# Fitting a nanobody to an acidic surface on a DUF6292 protein

A surface that mixes carboxylates with hydrophobic side chains poses a chemical problem: a binder has to bury the nonpolar parts without stranding the charges away from water. The site on this target, a DUF6292 domain-containing protein from Pseudonocardiaceae, had just such a mixture spread over strands and loops. The binder was a 114-residue nanobody.

Target sequence: MPVRHPHTRDAVWGHLAEVTEALGVGLESCTVDHDSPISAYVALDERLPTHPERDVALLWDEIHGWAVAIETHSGEDLIVLRYLGGETATPRPAQVARFVTAVREDDHSVGQLTPPDFGVLPALNE

Starting nanobody: QVQLVETGGGLVQPGGSLRLSCTASGFTRSYFKLTWYRQAPGKQRELVAVILPLSDYTNYTDSVRGRFTISRDNTKNMVYLQMNSLKPEDTAVYYCNVRGSSSWGQGTQVTVSS

The predicted pose of the binder on its target:
Amino acid sequence: MPVRHPHTRDAVWGHLAEVTEALGVGLESCTVDHDSPISAYVALDERLPTHPERDVALLWDEIHGWAVAIETHSGEDLIVLRYLGGETATPRPAQVARFVTAVREDDHSVGQLTPPDFGVLPALNE
Amino acid sequence: QVQLVETGGGLVQPGGSLRLSCTASGFTRSYFKLTWYRQAPGKQRELVAVILPLSDYTNYTDSVRGRFTISRDNTKNMVYLQMNSLKPEDTAVYYCNVRGSSSWGQGTQVTVSS
Repeated sequence: MPVRHPHTRDAVWGHLAEVTEALGVGLESCTVDHDSPISAYVALDERLPTHPERDVALLWDEIHGWAVAIETHSGEDLIVLRYLGGETATPRPAQVARFVTAVREDDHSVGQLTPPDFGVLPALNE
Repeated sequence: QVQLVETGGGLVQPGGSLRLSCTASGFTRSYFKLTWYRQAPGKQRELVAVILPLSDYTNYTDSVRGRFTISRDNTKNMVYLQMNSLKPEDTAVYYCNVRGSSSWGQGTQVTVSS
């Protein structure tokens, strides 16, 4: 498998800032864990019509890119509904926004059900 | 809010095995990444292993690769660290963490001594 360079903290925050702006949510809704592999969690306030009783999260990490998931009541499990996929873990913010809209509209022409793999990172603690 | 409980540590001879367990609770929202860390006396806390919730992706620090295995049992809401072929340099307090939370458990002591 190809080895990809880890993202920098600044690059991740820059991408998240642009995506959250495109989605109309604030950075206060984001949690970023900078330890490798870098990951982020974005709480979305709106529920999906297909799962009106569940909280919705937009998830990101360096390996899988963006995904939309619903949360259990306990908050200990995620059910990933769809991965954005594509060629990069950090696509243009408009592509992420279009993906979220497609999930909200139950439009299956955007995204994929299987997790993508954007590369194997180097060993931890580097 | 988030509560982390680590168990399974102990005293073991070099070459021995231990399995650590981590229970994470108190979420109002989902967790994302599960990580084991360790801290030896006088040293900074270091990453040991990670498992991502979006798939079965795992990764390890080089000093433990091939000896330690992180795994998850969603039915029991548990994360494990199987430690085989233990060495004296693995002696440390082991901690689990979720999503880089600033909340830490008490950890579990692993001592590898002949």

Residues were numbered sequentially along each chain, not by an antibody scheme. Every structure and effect described here came from computation, not measurement. Each mutant was made from the best design so far, called the reference, and compared with it.

## CDR2 and the target's loops

The first mutant had arginine in place of Tyr57, a CDR2 residue that rested on the target's Pro37 and Ile63. Per the model, this probably impaired recognition severely. No reliable bound arrangement emerged, perhaps because a flexible, charged chain covered those nonpolar residues poorly.

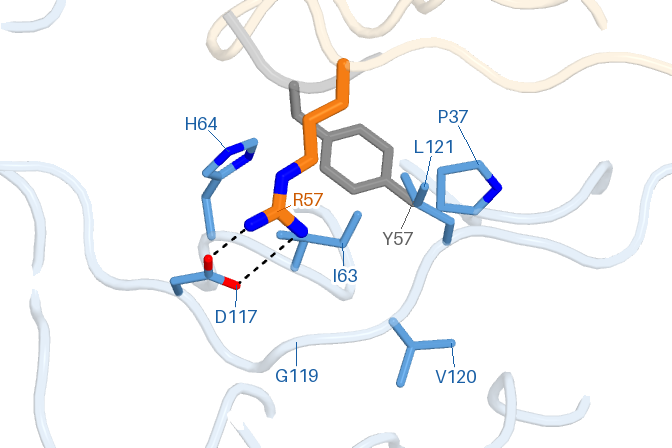
Arginine in place of Tyr57 near Pro37, Ile63 and His64, with the old side chain gray, the new one orange and target residues blue. Each close-up shows one of several predicted models, with close polar atoms joined by dashes; the text counts only contacts that most of the models share.

Proline in place of Tyr57 offered the same two target residues a small nonpolar ring. Here predicted binding suffered greatly, and the complex was again uncertain. Proline probably lacked the reach of tyrosine, and it may also have distorted the backbone.

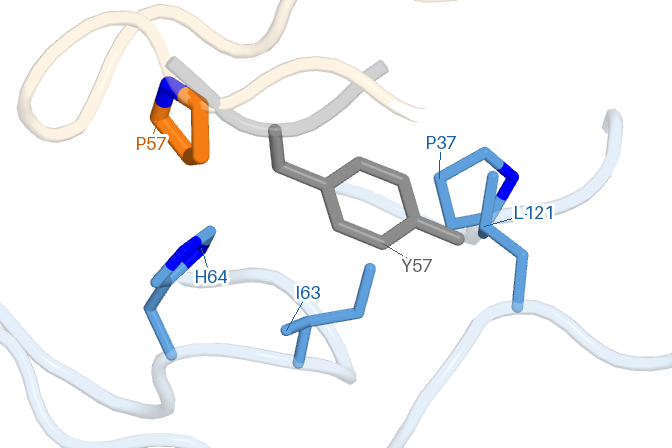
Proline in place of Tyr57, with the target's Pro37, Ile63 and His64.

Next came arginine in place of Leu54, which touched the target's Leu59 and His64 and made a backbone hydrogen bond to its Tyr83. Relative to the reference, the modelled association hardly changed. Arginine lay against the target's Val80 and hydrogen bonded to Tyr83, while the binder's Arg29 lost its packing on the target's Asp55. The leucine's contacts appeared replaceable.

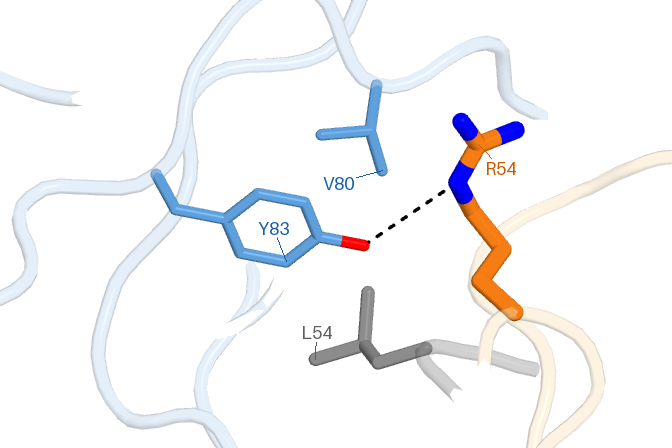
Arginine in place of Leu54 beside the target's Val80 and Tyr83, with the old binder laid onto the new pose.

Tryptophan in place of Asn59 altered a residue that hydrogen bonded to the backbone of the target's Pro122 and leaned on its Leu124. Judged against the reference, it conferred greatly diminished predicted binding. The model could not place this mutant confidently. A bulky indole may have been unable to fit where the small amide met the target's C-terminal tail.

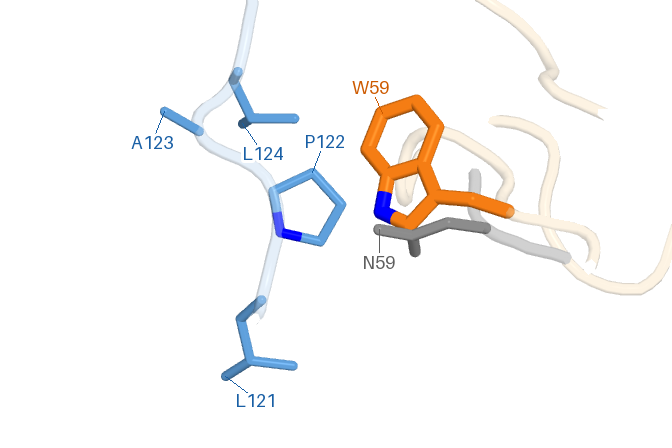
Tryptophan in place of Asn59, with target residues Leu121 to Leu124.

## CDR1 and the acidic residues

Alanine in place of Lys33 shortened a CDR1 side chain that formed a salt bridge with the target's Asp33 and hydrogen bonds to the backbone of its Asp35 and Pro37. Set beside the reference, the mutant was predicted to bind far more weakly. It had no dependable pose, plausibly because a methyl group could supply none of those polar interactions.

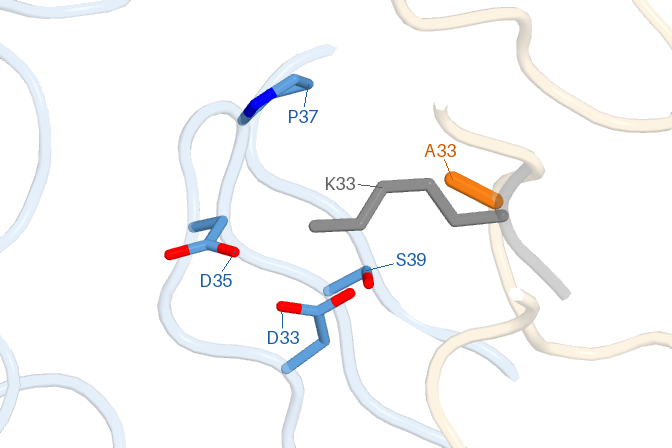
Alanine in place of Lys33, laid onto the earlier pose near the target's Asp33, Asp35 and Pro37.

Tyrosine in place of Lys33 presented a ring and a hydroxyl to the same aspartate and backbone groups. Given this mutation, the model expected much poorer binding and found no convincing complex. Neither bulk nor a neutral hydrogen bond donor seemed able to stand in for lysine's positive charge.

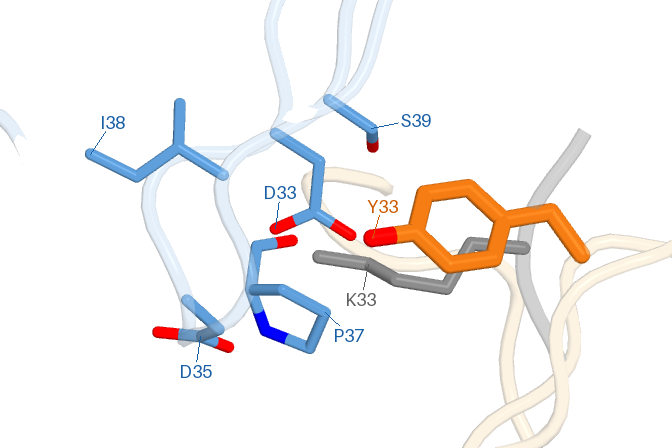
Tyrosine in place of Lys33, laid onto the earlier pose near the target's Asp33, Asp35, Pro37 and Ser39.

Glutamate in place of Phe27 changed a CDR1 residue that only grazed the target's Gly75 and Glu76. According to the model, recognition probably remained intact. The glutamate made no lasting contact, while the binder's Asn74 came to touch the target's Asp77. Position 27 was apparently peripheral enough to tolerate a negative charge.

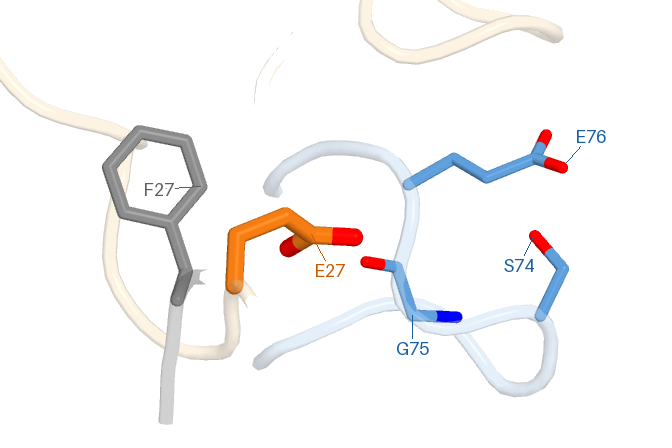
Glutamate in place of Phe27, with the target's Ser74, Gly75 and Glu76.

## Along the CDR1 and CDR2 loops

Alanine in place of Leu54 trimmed the side chain that lay on the target's Leu59 and His64, at the position whose backbone bonded to Tyr83. Predicted binding improved, and this mutant became the reference. Alanine touched the target's Pro115 instead, and the binder's Arg29 again left the target's Asp55. The contacts did not clearly explain the gain, though a small residue may have let CDR2 settle more comfortably than leucine or arginine did.

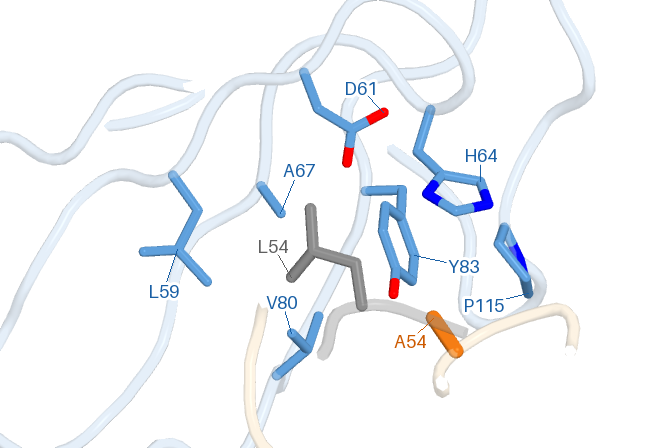
Alanine in place of Leu54, with target residues including Leu59, His64, Tyr83 and Pro115.

Lysine in place of Thr28 changed a CDR1 residue that rested on the target's Asp77. Relative to the new reference, the computed association was essentially unaltered. Lysine merely brushed the target's Glu71. The binder's Arg29 and Ser30 gained contacts with that glutamate, and Arg29 with the target's Tyr41, while its Leu52 lost the target's His64. A positive charge without a salt bridge seemed to add little.

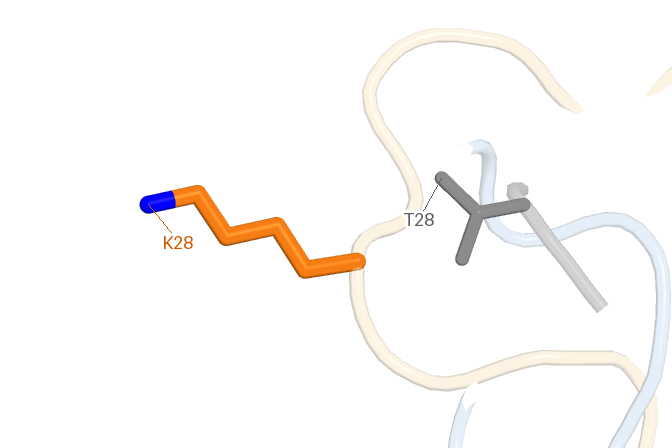
Lysine in place of Thr28, with the old binder laid onto the new pose and no target residue close enough to draw.

Glutamine in place of Tyr57 set a neutral amide where the ring had covered the target's Pro37 and Ile63. Against the reference, it gave much weaker modelled binding and no trustworthy pose. Together with the arginine and proline mutants, this suggested that the patch needed a broad, flat side chain.

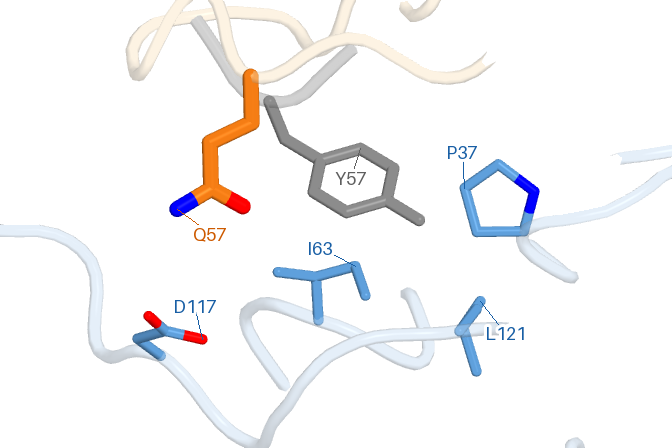
Glutamine in place of Tyr57, laid onto the earlier pose near the target's Pro37 and Ile63.

Histidine in place of Asn59 put a small polar ring at the position that held the target's Pro122 and Leu124. Of mutant and reference, the mutant was the weaker predicted binder. Histidine made no stable contact, and the binder's Leu47, Val50 and Tyr60 all lost hold of Leu124, although its Arg29 gained packing on the target's Glu71. Asparagine therefore seemed to secure the tail for its neighbours in a way that neither ring could.

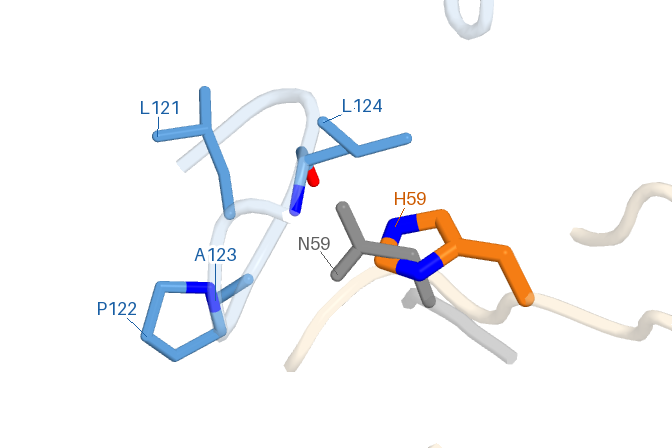
Histidine in place of Asn59, with target residues Leu121 to Leu124.

## CDR3, the strand face and the surrounding loops

Phenylalanine in place of Arg99 changed a CDR3 residue that lay against the target's Tyr41 and Leu78. With this mutation the model expected greatly improved binding, and the mutant became the reference. The ring spread across the target's Thr31, Asp33, Ser39, Ala40 and Tyr41. Nearby contacts shifted: the binder's Phe32 reached the target's Ala40, for example, while its Gly100 lost a backbone hydrogen bond to Asp33. A rigid, flat ring probably covered these strands better than arginine, which had formed no salt bridge there.

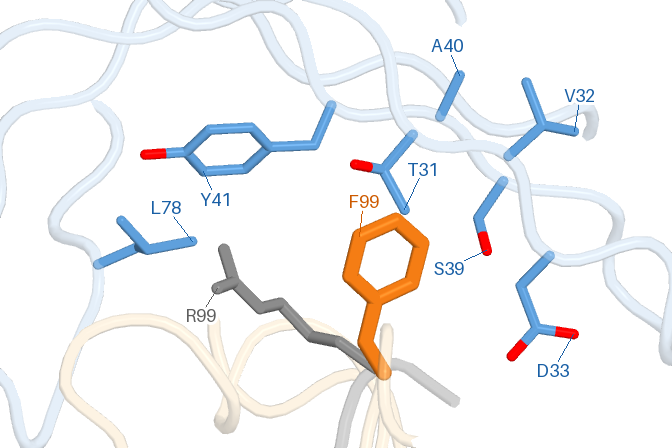
Phenylalanine in place of Arg99, with target residues including Thr31, Asp33, Ser39, Ala40 and Tyr41.

Glycine in place of Asp56 removed a CDR2 side chain that had no persistent contact with the target. Per the model, this probably enhanced recognition, so it too was carried into the reference. Glycine made no steady contact either, and the only addition was the binder's Thr28 touching the target's Gly75. The contacts left the gain unexplained, but a more relaxed turn or less negative charge near an acidic target could have helped.

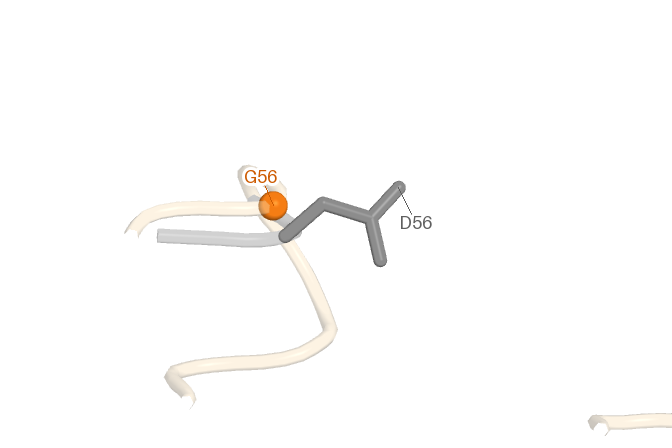
Glycine in place of Asp56, with no target residue close enough to draw.

Tyrosine in place of Arg29 altered a well-connected CDR1 residue. The arginine formed a salt bridge with the target's Glu71, hydrogen bonded to its Tyr41, lay on Tyr41 and Leu78, and paired backbones with Gly75. Predicted binding suffered heavily. Tyrosine only skimmed the target's Asp77, and the binder's Thr28 shifted from Gly75 toward Glu76 and Asp77. Losing the charge pair probably unseated the loop.

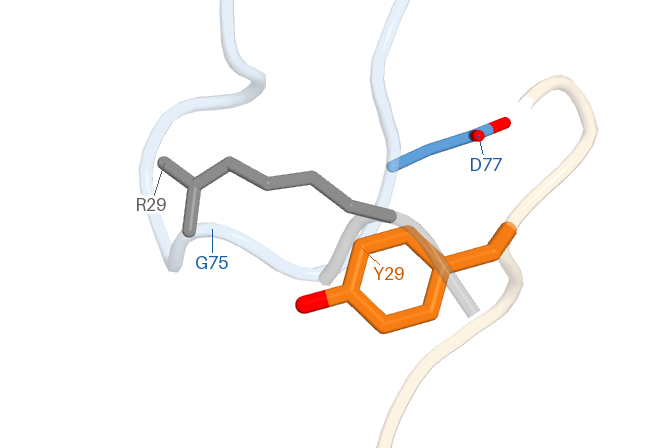
Tyrosine in place of Arg29 near the target's Gly75 and Asp77, with the old binder laid onto the new pose.

Alanine in place of Ser55 removed a CDR2 hydroxyl from a residue that hydrogen bonded to the target's His64 and touched both His64 and Pro115. Relative to the reference, the predicted association stayed about the same. Alanine kept both packing contacts, which implied that the hydrogen bond was worth little.

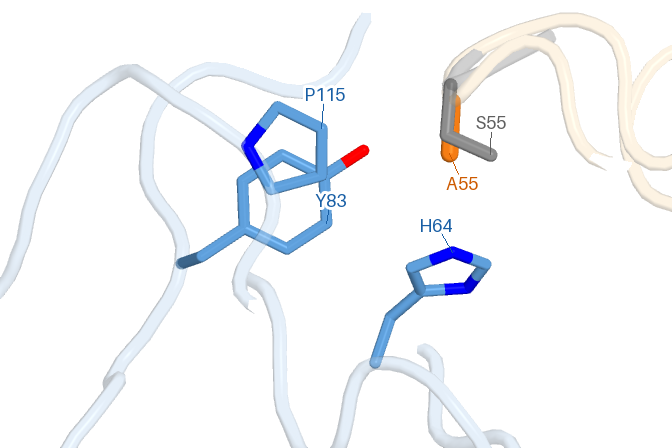
Alanine in place of Ser55, with the target's His64, Tyr83 and Pro115.

Phenylalanine in place of Arg29 brought a wholly nonpolar ring to the position that engaged the target's Glu71, Tyr41, Gly75 and Leu78. Judged against the reference, it conferred sharply diminished computed binding. The ring found no stable partner. The binder's Tyr31 took up contacts with Tyr41 and Glu71, but its Phe32 lost the target's Ser39 and Leu59. Both aromatic mutants thus pointed to a need for arginine's charge and reach.

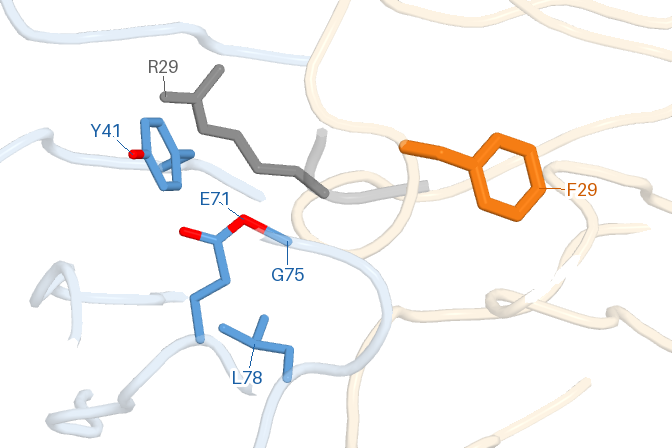
Phenylalanine in place of Arg29, with the target's Tyr41, Glu71, Gly75 and Leu78.

Glutamine in place of Phe99 exchanged the ring covering the target's Thr31, Asp33 and Ser39 to Tyr41 for a polar chain. Compared with the reference, this mutant was predicted to bind more weakly. Glutamine made only glancing contact with Thr31, Asp33 and Tyr41. Hydrogen bonds from the binder's Lys33 to the target's Ser39, and from its Asn77 to the target's Glu76, also disappeared. Like arginine, glutamine probably lacked the flat surface that suited these strands.

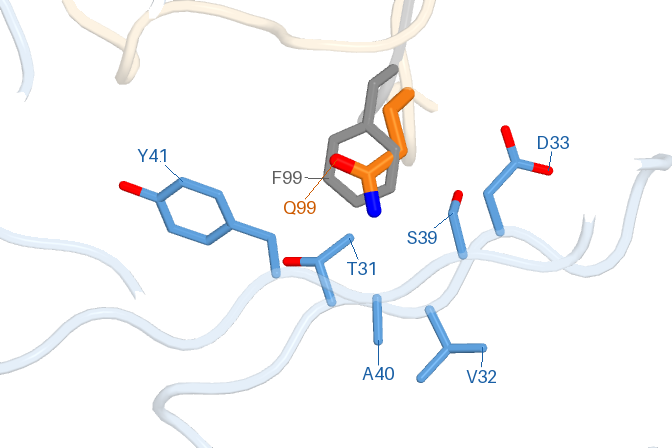
Glutamine in place of Phe99, with target residues including Thr31, Asp33, Ser39 and Tyr41.

Alanine in place of Thr28 shortened a residue that now rested on the target's Gly75. Given this mutation, the model expected essentially unaltered binding. Alanine kept the contact and added a hydrogen bond between the two backbones. As with lysine, the identity of this side chain seemed to matter little.

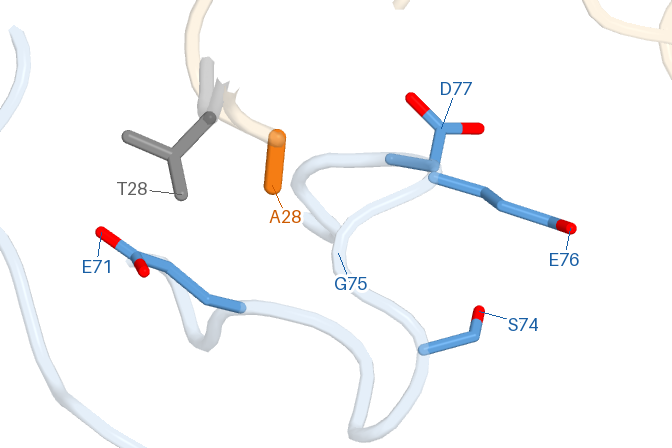
Alanine in place of Thr28, with the target's Glu71 and Ser74 to Asp77.

## What this target wants from a binder

The best design carried alanine in place of Leu54, glycine in place of Asp56 and phenylalanine in place of Arg99. Its interface was modelled with confidence, and it was predicted to bind far better than the starting nanobody.

Final nanobody: QVQLVETGGGLVQPGGSLRLSCTASGFTRSYFKLTWYRQAPGKQRELVAVILPASGYTNYTDSVRGRFTISRDNTKNMVYLQMNSLKPEDTAVYYCNVFGSSSWGQGTQVTVSS

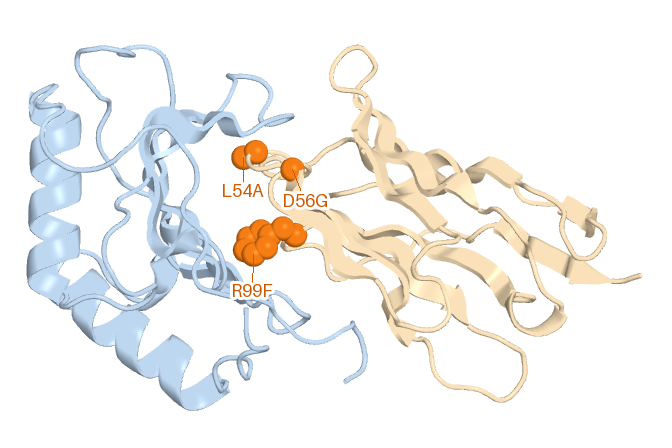
The final complex, with the target pale blue, the binder pale orange and the side chains that differ from the start as orange spheres.

The predictions favored positive charges with specific partners: the binder's Arg29 against the target's Glu71, and its Lys33 against Asp33 and the adjoining backbone. They favored aromatic rings at two other sites, with the binder's Tyr57 over Pro37 and Ile63, and its Phe99 across the strands bearing Thr31 and Tyr41. At binder position 59 they preferred a compact asparagine, which helped the framework hold the target's tail around Leu124.

Within CDR2, small residues were favored at positions 54 and 56, for less certain reasons. Binder positions 27, 28 and 55 tolerated the mutations tried without a clear gain. The predictions argued against rings at positions 29, 33 and 59, against trimming Lys33, and against giving up the aromatic side chains at 57 and 99.